# Reading a nanobody interface, swap by swap

The starting design was a nanobody directed at a hypervirulence associated TUDOR domain-containing protein from Actinomycetes. All structures here were computed, and every effect on binding is a prediction from the modelled interface, not a measurement.

Target sequence: MPRDARGPRRRVSVDAMRKGQKVHWNTSQGRTTGTTVERRTADFTFDGQQFRASDDEPYWIVESEKTGAQAAHKESSLTEA

Starting nanobody: QVQLQESGGGLVQAGGSLRLSCAASGRSFSDYSMGWFRKAPGKEREFVAAITRLTGNTYYADSVKGRFAFSRDNAKNTVYLQMNSLKPEDTAVYYCVASSRISGSVREESNYDYWGQGTQVTVSS

Residues are numbered sequentially along each chain, without an antibody numbering scheme.

The nanobody sat on the target through CDR2 and CDR3. In CDR2, T52, T55, N57 and Y59 hydrogen-bonded to target E63, while L54 and T55 rested on target V37. Y59 also bonded to the backbone of target S64 and lay against E65, T67 and G68. In CDR3, R101 formed a salt bridge with target D47, and S103 hydrogen-bonded to the same residue. I102 and V106 made backbone-to-backbone bonds with target Q70 and T67, respectively.

Each variant was built on the best design so far, called the parent sequence, and compared with it. All swaps were in the nanobody.

## 1. Y59E+G104S+V106I

The Y59E+G104S+V106I change seemed to hurt predicted binding badly. No reliable pose emerged, so the new contacts were unknown. Glutamate would replace the Y59 ring with a negative charge near target E63 and E65, a plausible source of repulsion. The swaps at G104, which grazed target A69, and at V106 could also have contributed.

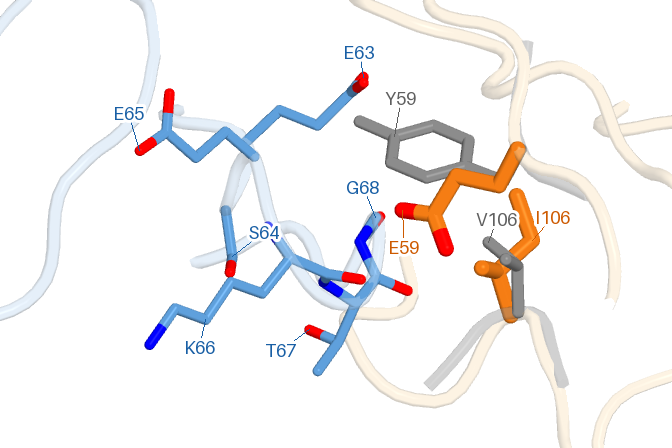
Y59E and V106I, laid onto the parent's pose beside target E63 to G68, with old side chains gray, new ones orange and target residues blue. Only one of the repeated predictions is pictured each time, with dashes for its possible hydrogen bonds; only those that persist from model to model count as bonds in the text.

## 2. Y59V+V106P

For predicted binding to the target, Y59V+V106P was very harmful. Again the model could not place the nanobody with confidence. Valine has neither the reach nor the hydroxyl of tyrosine, and proline lacks the backbone NH that V106 may have used to bond with target T67. Either loss could have mattered.

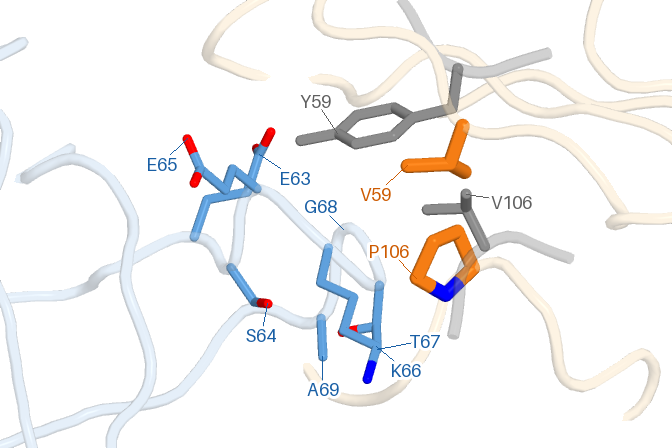
Y59V and V106P beside target residues E63 to A69.

## 3. I102S+G104R

Predicted affinity with I102S+G104R improved over the parent sequence. S102 kept the backbone pairing with target Q70, added hydrogen bonds to Q70 and D47, and packed against F46 and Q70. Nanobody L54 shifted from target V37 to F46 and Q70. R104, like the glycine, only brushed target A69. The contacts suggested that a small polar residue suited position 102, though the swaps were not tested apart. Both were carried forward.

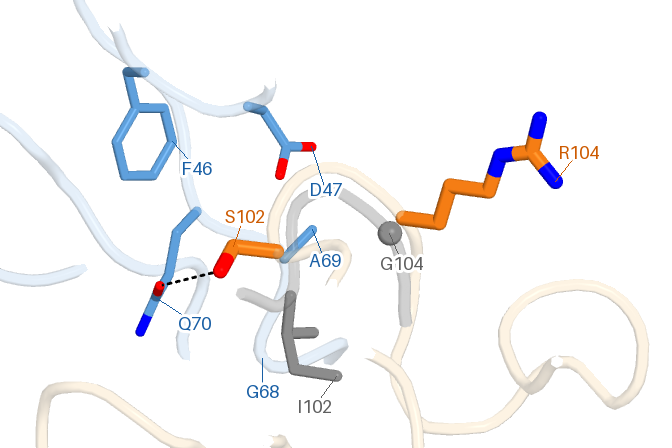
I102S and G104R with target F46, D47, A69 and Q70.

## 4. R53K+R107Y

With R53K+R107Y, binding to the target was expected to be better. R53 had made no lasting contact, whereas K53 lay on target F46, formed a salt bridge with D47 and bonded to Q70 through its backbone. Lysine's slender chain and charged tip plausibly suited this aromatic and acidic pair. Position 107 traded a bond to the backbone of target K66 for packing on T67. Nanobody S102 also gained a bond to D47 as S103 lost one. Both swaps entered the parent sequence.

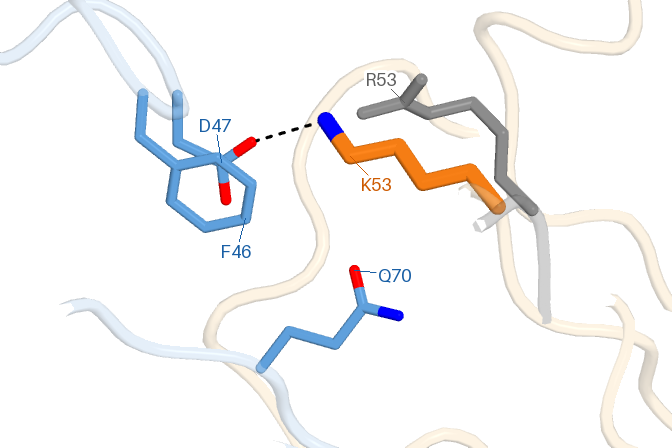
R53K with target F46, D47 and Q70.

## 5. S103D+R104Y

The S103D+R104Y change seemed to weaken predicted binding. D103 kept the backbone bond to target D47 but brought its own negative charge close to that aspartate, making repulsion a likely cost. Y104 only skimmed target T67 and A69, offering little in return.

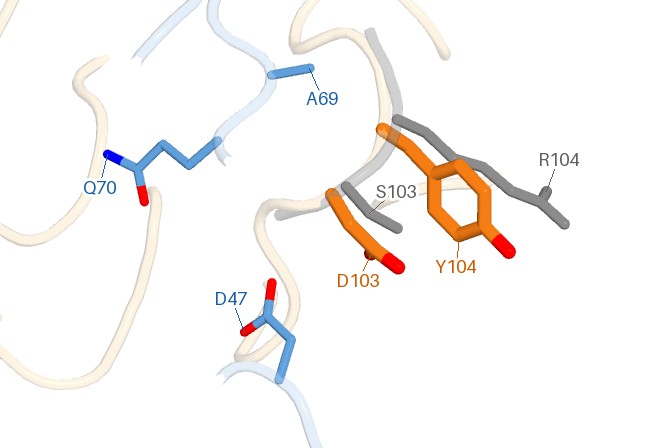
S103D and R104Y near target D47, A69 and Q70.

## 6. Y59V+S105P

For modelled binding, Y59V+S105P was highly damaging. Y59 had bonded to target E63 and S64 and covered G68, but V59 made no steady contact, probably because it was too short. P105 packed on target T67 as serine had, although it may have constrained the loop. Nanobody S102 also lost a bond to target D47.

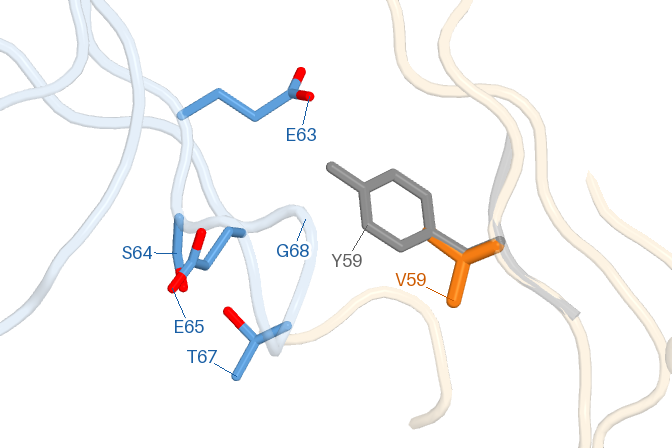
Y59V beside target E63, S64, T67 and G68.

## 7. N57Y+S102Y

Predicted affinity with N57Y+S102Y fell far below that of the parent sequence. Position 57 gave up its bond to target E63 and packed on T35 instead. Y102 lay against target F46 and D47, but of the serine's hydrogen bonds it kept only the backbone pairing with Q70. Nanobody K53 lost its hold on F46 and D47, suggesting that the new ring had crowded it out.

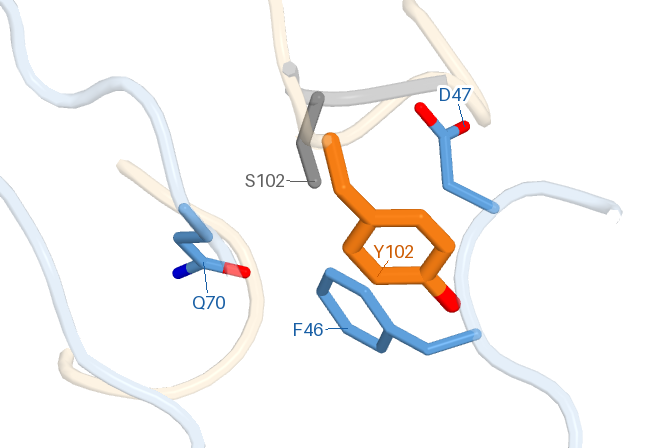
S102Y with target F46, D47 and Q70.

## 8. K53R+R101L+S103L

With K53R+R101L+S103L, binding was expected to be poorer. R53 retained the salt bridge to target D47 and added a bond to Q70, but no longer lay on F46. L101, like the arginine it replaced, scarcely reached D47, and L103 lost the backbone bond to it. Nanobody S102's bonding to Q70 was also rearranged. The cost may have been spread across several swaps.

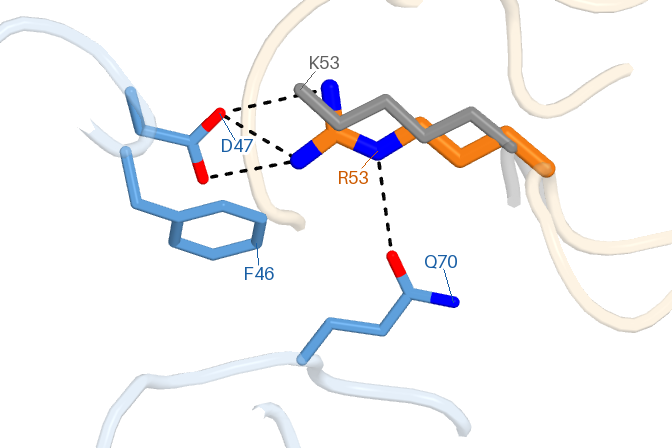
K53R with target F46, D47 and Q70.

## 9. T52H+R104W+S105T

The T52H+R104W+S105T change seemed to hurt predicted binding severely, and no trustworthy pose was found. T52 had bonded to target E63 while fitting against G68, where a histidine ring might not have had room. R104 had been peripheral and S105 had rested on target T67. Without a structure, the cause stayed open.

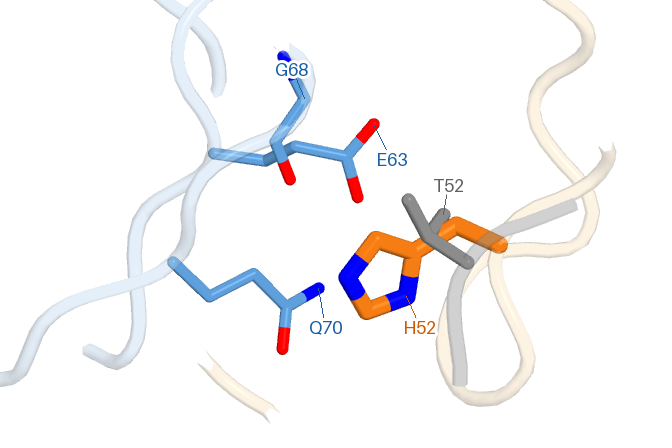
T52H near target E63, G68 and Q70.

## 10. N57G+Y59S

For computed binding, N57G+Y59S was very harmful. This variant also lacked a dependable pose. Both original side chains had bonded to target E63, and Y59 had covered G68. Glycine and serine would leave much of that space empty, probably stripping CDR2 of packing as well as hydrogen bonds.

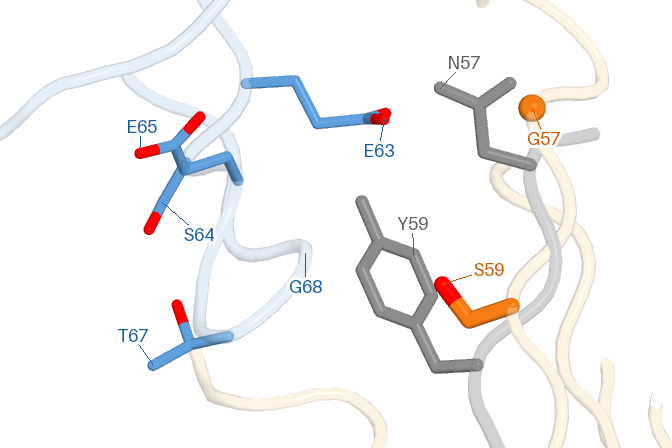
N57G and Y59S beside target E63, S64, T67 and G68.

## 11. K53R+S102L

Predicted affinity with K53R+S102L declined from that of the parent sequence. R53 kept only its backbone bond to target Q70, losing the F46 packing and the D47 salt bridge. L102 reached F46 and preserved its backbone bonds, but had no hydroxyl to offer D47 or Q70. Hydrophobic contact apparently did not repay the lost polar pairings.

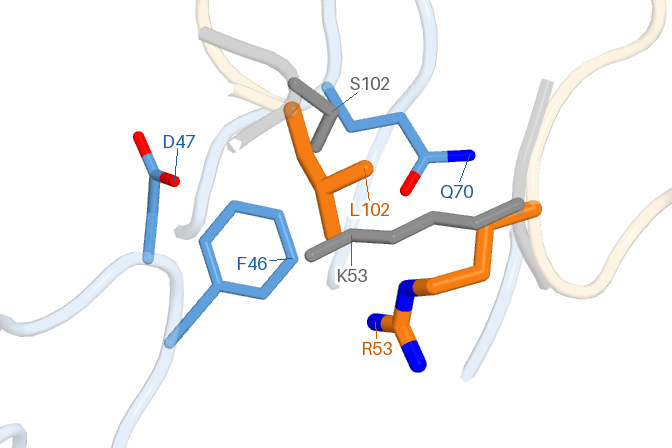
K53R and S102L with target F46, D47 and Q70.

## 12. L54K+S103R

With L54K+S103R, binding was likely to be poorer. K54 stayed on target V37 and gained a salt bridge to E38, while R103 added bonds to Q49 and the backbone of F46. However, nanobody K53 came off F46, and S102 lost a bond to D47. New contacts at the edge may have been bought at the expense of central ones.

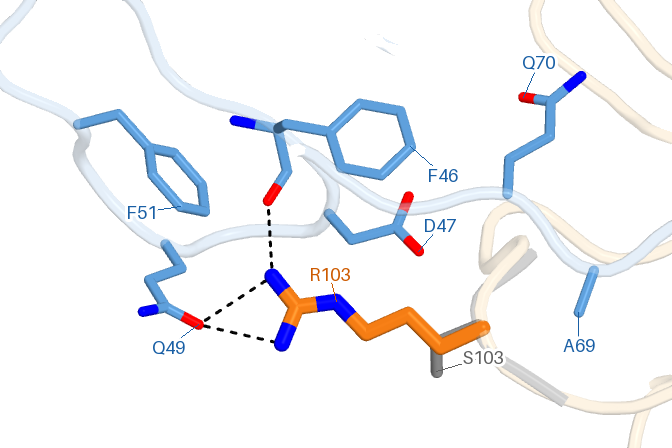
S103R with target F46, D47, Q49 and Q70.

## 13. Y59F+S99V+R101N

The Y59F+S99V+R101N change seemed to help predicted binding. F59 gave up the bonds to target E63 and S64 but still covered G68. Given the earlier glutamate, valine and serine variants, this suggested that the ring mattered more than the hydroxyl. N101 packed on target D47, which R101 had by now only grazed, and nanobody T55 settled against E63. Position 99 made no steady contact before or after. No single swap could be credited, and all three were carried forward.

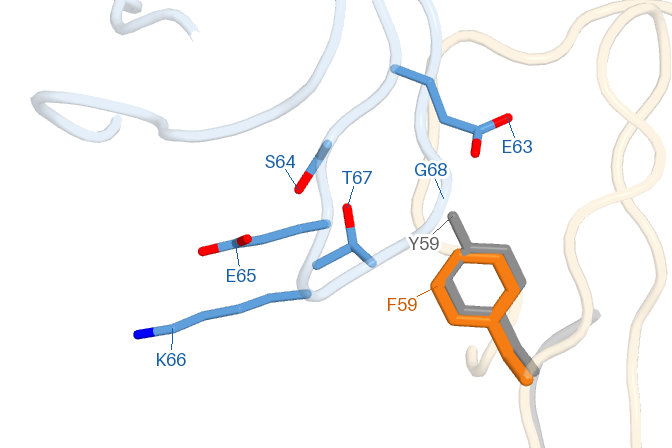
Y59F beside target residues E63 to G68.

## 14. F29I+S110E

For predicted binding, F29I+S110E was inconsequential. Neither position 29 in CDR1 nor position 110 in CDR3 engaged the target, with either side chain. Nanobody T55 lost its packing on target E63 at no evident cost. The parent sequence was retained.

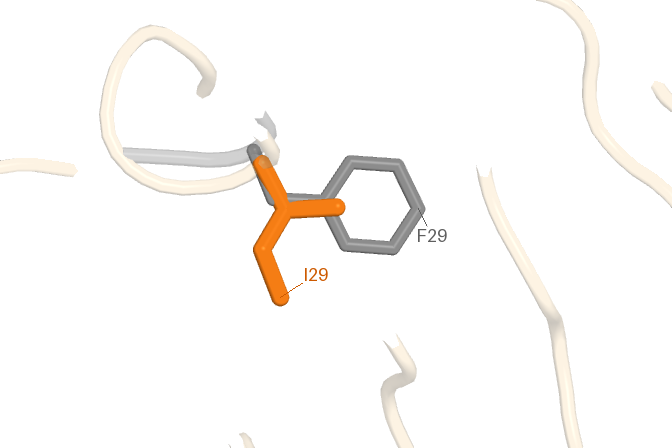
F29I, with no target residue near enough to be drawn.

## 15. S28T+F29I

Predicted affinity with S28T+F29I showed no real departure from the parent sequence, which was kept. Both CDR1 positions stayed clear of the target, consistent with this stretch lying outside the interface.

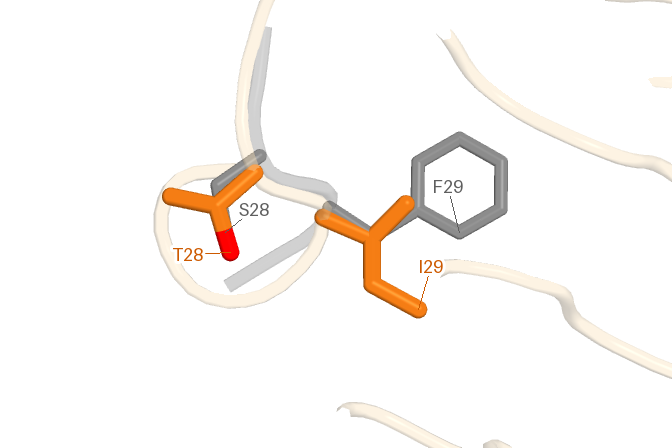
S28T and F29I, with no target residue close enough to show.

## 16. S100A+Y107K+N111R

With S100A+Y107K+N111R, binding was expected to be much poorer. K107 lost the tyrosine's packing on target T67, A100 lost a faint contact with D47, and R111 only brushed G68 and A69. In CDR2, T52 left target G68, and K53 left F46 and D47. These more distant losses suggested that the CDR3 swaps had disturbed how both loops sat.

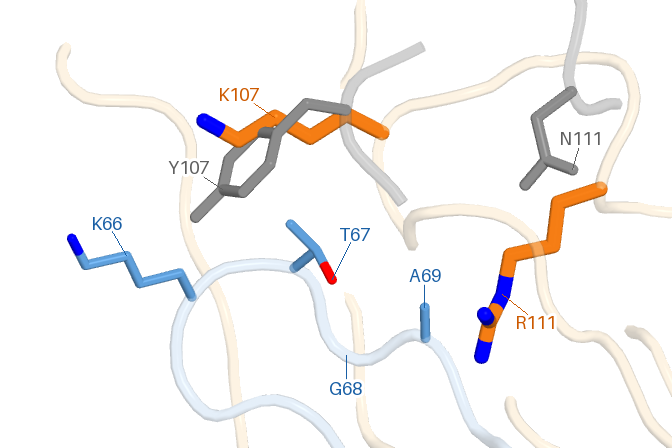
Y107K and N111R near target K66, T67, G68 and A69.

## 17. S105N+V106S

The S105N+V106S change seemed to hurt predicted binding greatly. N105 still rested on target T67. S106 kept the backbone pairing with T67 and even added a hydrogen bond there, but lost valine's packing on T67 and G68. That nonpolar contact may have been worth more. Since the isoleucine and proline variants also fared badly, shape might have mattered too, although position 106 was never changed alone.

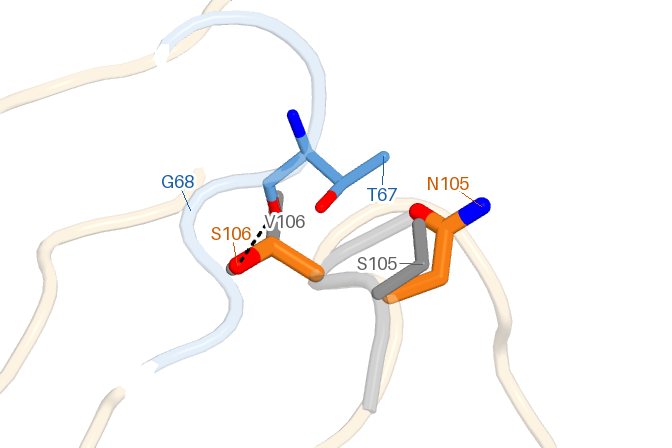
S105N and V106S with target T67 and G68.

## 18. F29I+E109P

For modelled binding, F29I+E109P made little difference. Neither position held a steady contact before or after. Nanobody Y107 gained a bond to the backbone of target K66 while T55 lost its packing on E63, and the parent sequence stood.

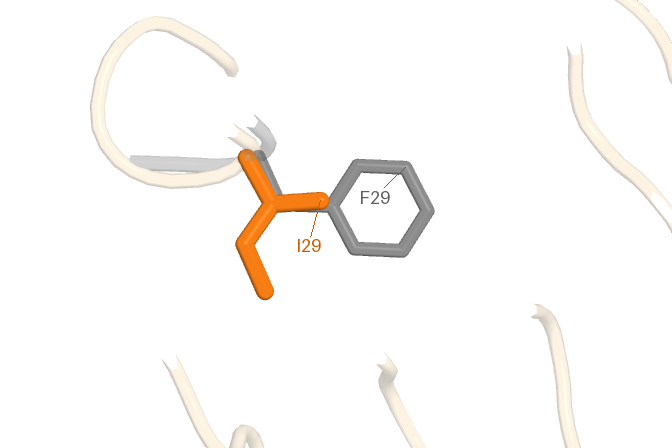
F29I, with no target residue within drawing range.

## What the target wants from a binder

The best design was variant 13, which carried R53K+Y59F+S99V+R101N+I102S+G104R+R107Y. It had a confidently modelled interface and was predicted to bind far better than the starting nanobody.

Final sequence: QVQLQESGGGLVQAGGSLRLSCAASGRSFSDYSMGWFRKAPGKEREFVAAITKLTGNTFYADSVKGRFAFSRDNAKNTVYLQMNSLKPEDTAVYYCVAVSNSSRSVYEESNYDYWGQGTQVTVSS

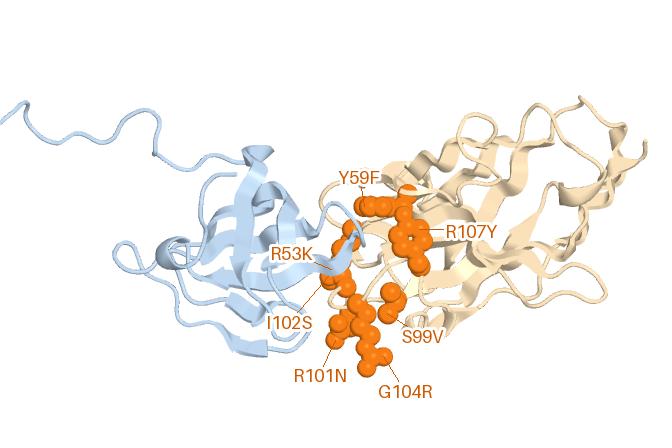
The final complex, with the target pale blue, the nanobody pale orange and the side chains that differ from the start as orange spheres.

Because swaps always came in groups, the preferences at single positions remain inferences. Around target F46, D47 and Q70, the predictions favored lysine at nanobody position 53, combining packing with a salt bridge, and serines at 102 and 103, supplying hydrogen bonds with little bulk. N101 packed on D47 beside them.

Around target E63, they favored keeping the compact hydrogen-bonding residues T52, T55 and N57, with nonpolar L54 against target V37, F46 and I61. Over target T67 and G68, they favored an aromatic ring at 59, valine at 106 with its backbone pairing intact, and S105 and Y107 resting on T67. Positions 28, 29, 109 and 110 tolerated the swaps tried.

The predictions argued against losing the ring at 59, returning to arginine at 53, enlarging 52, 102 or 103, replacing N57 or V106, and placing an acid next to target D47. They also warned against adding peripheral contacts that disturb the hold of K53 and S102 on the target.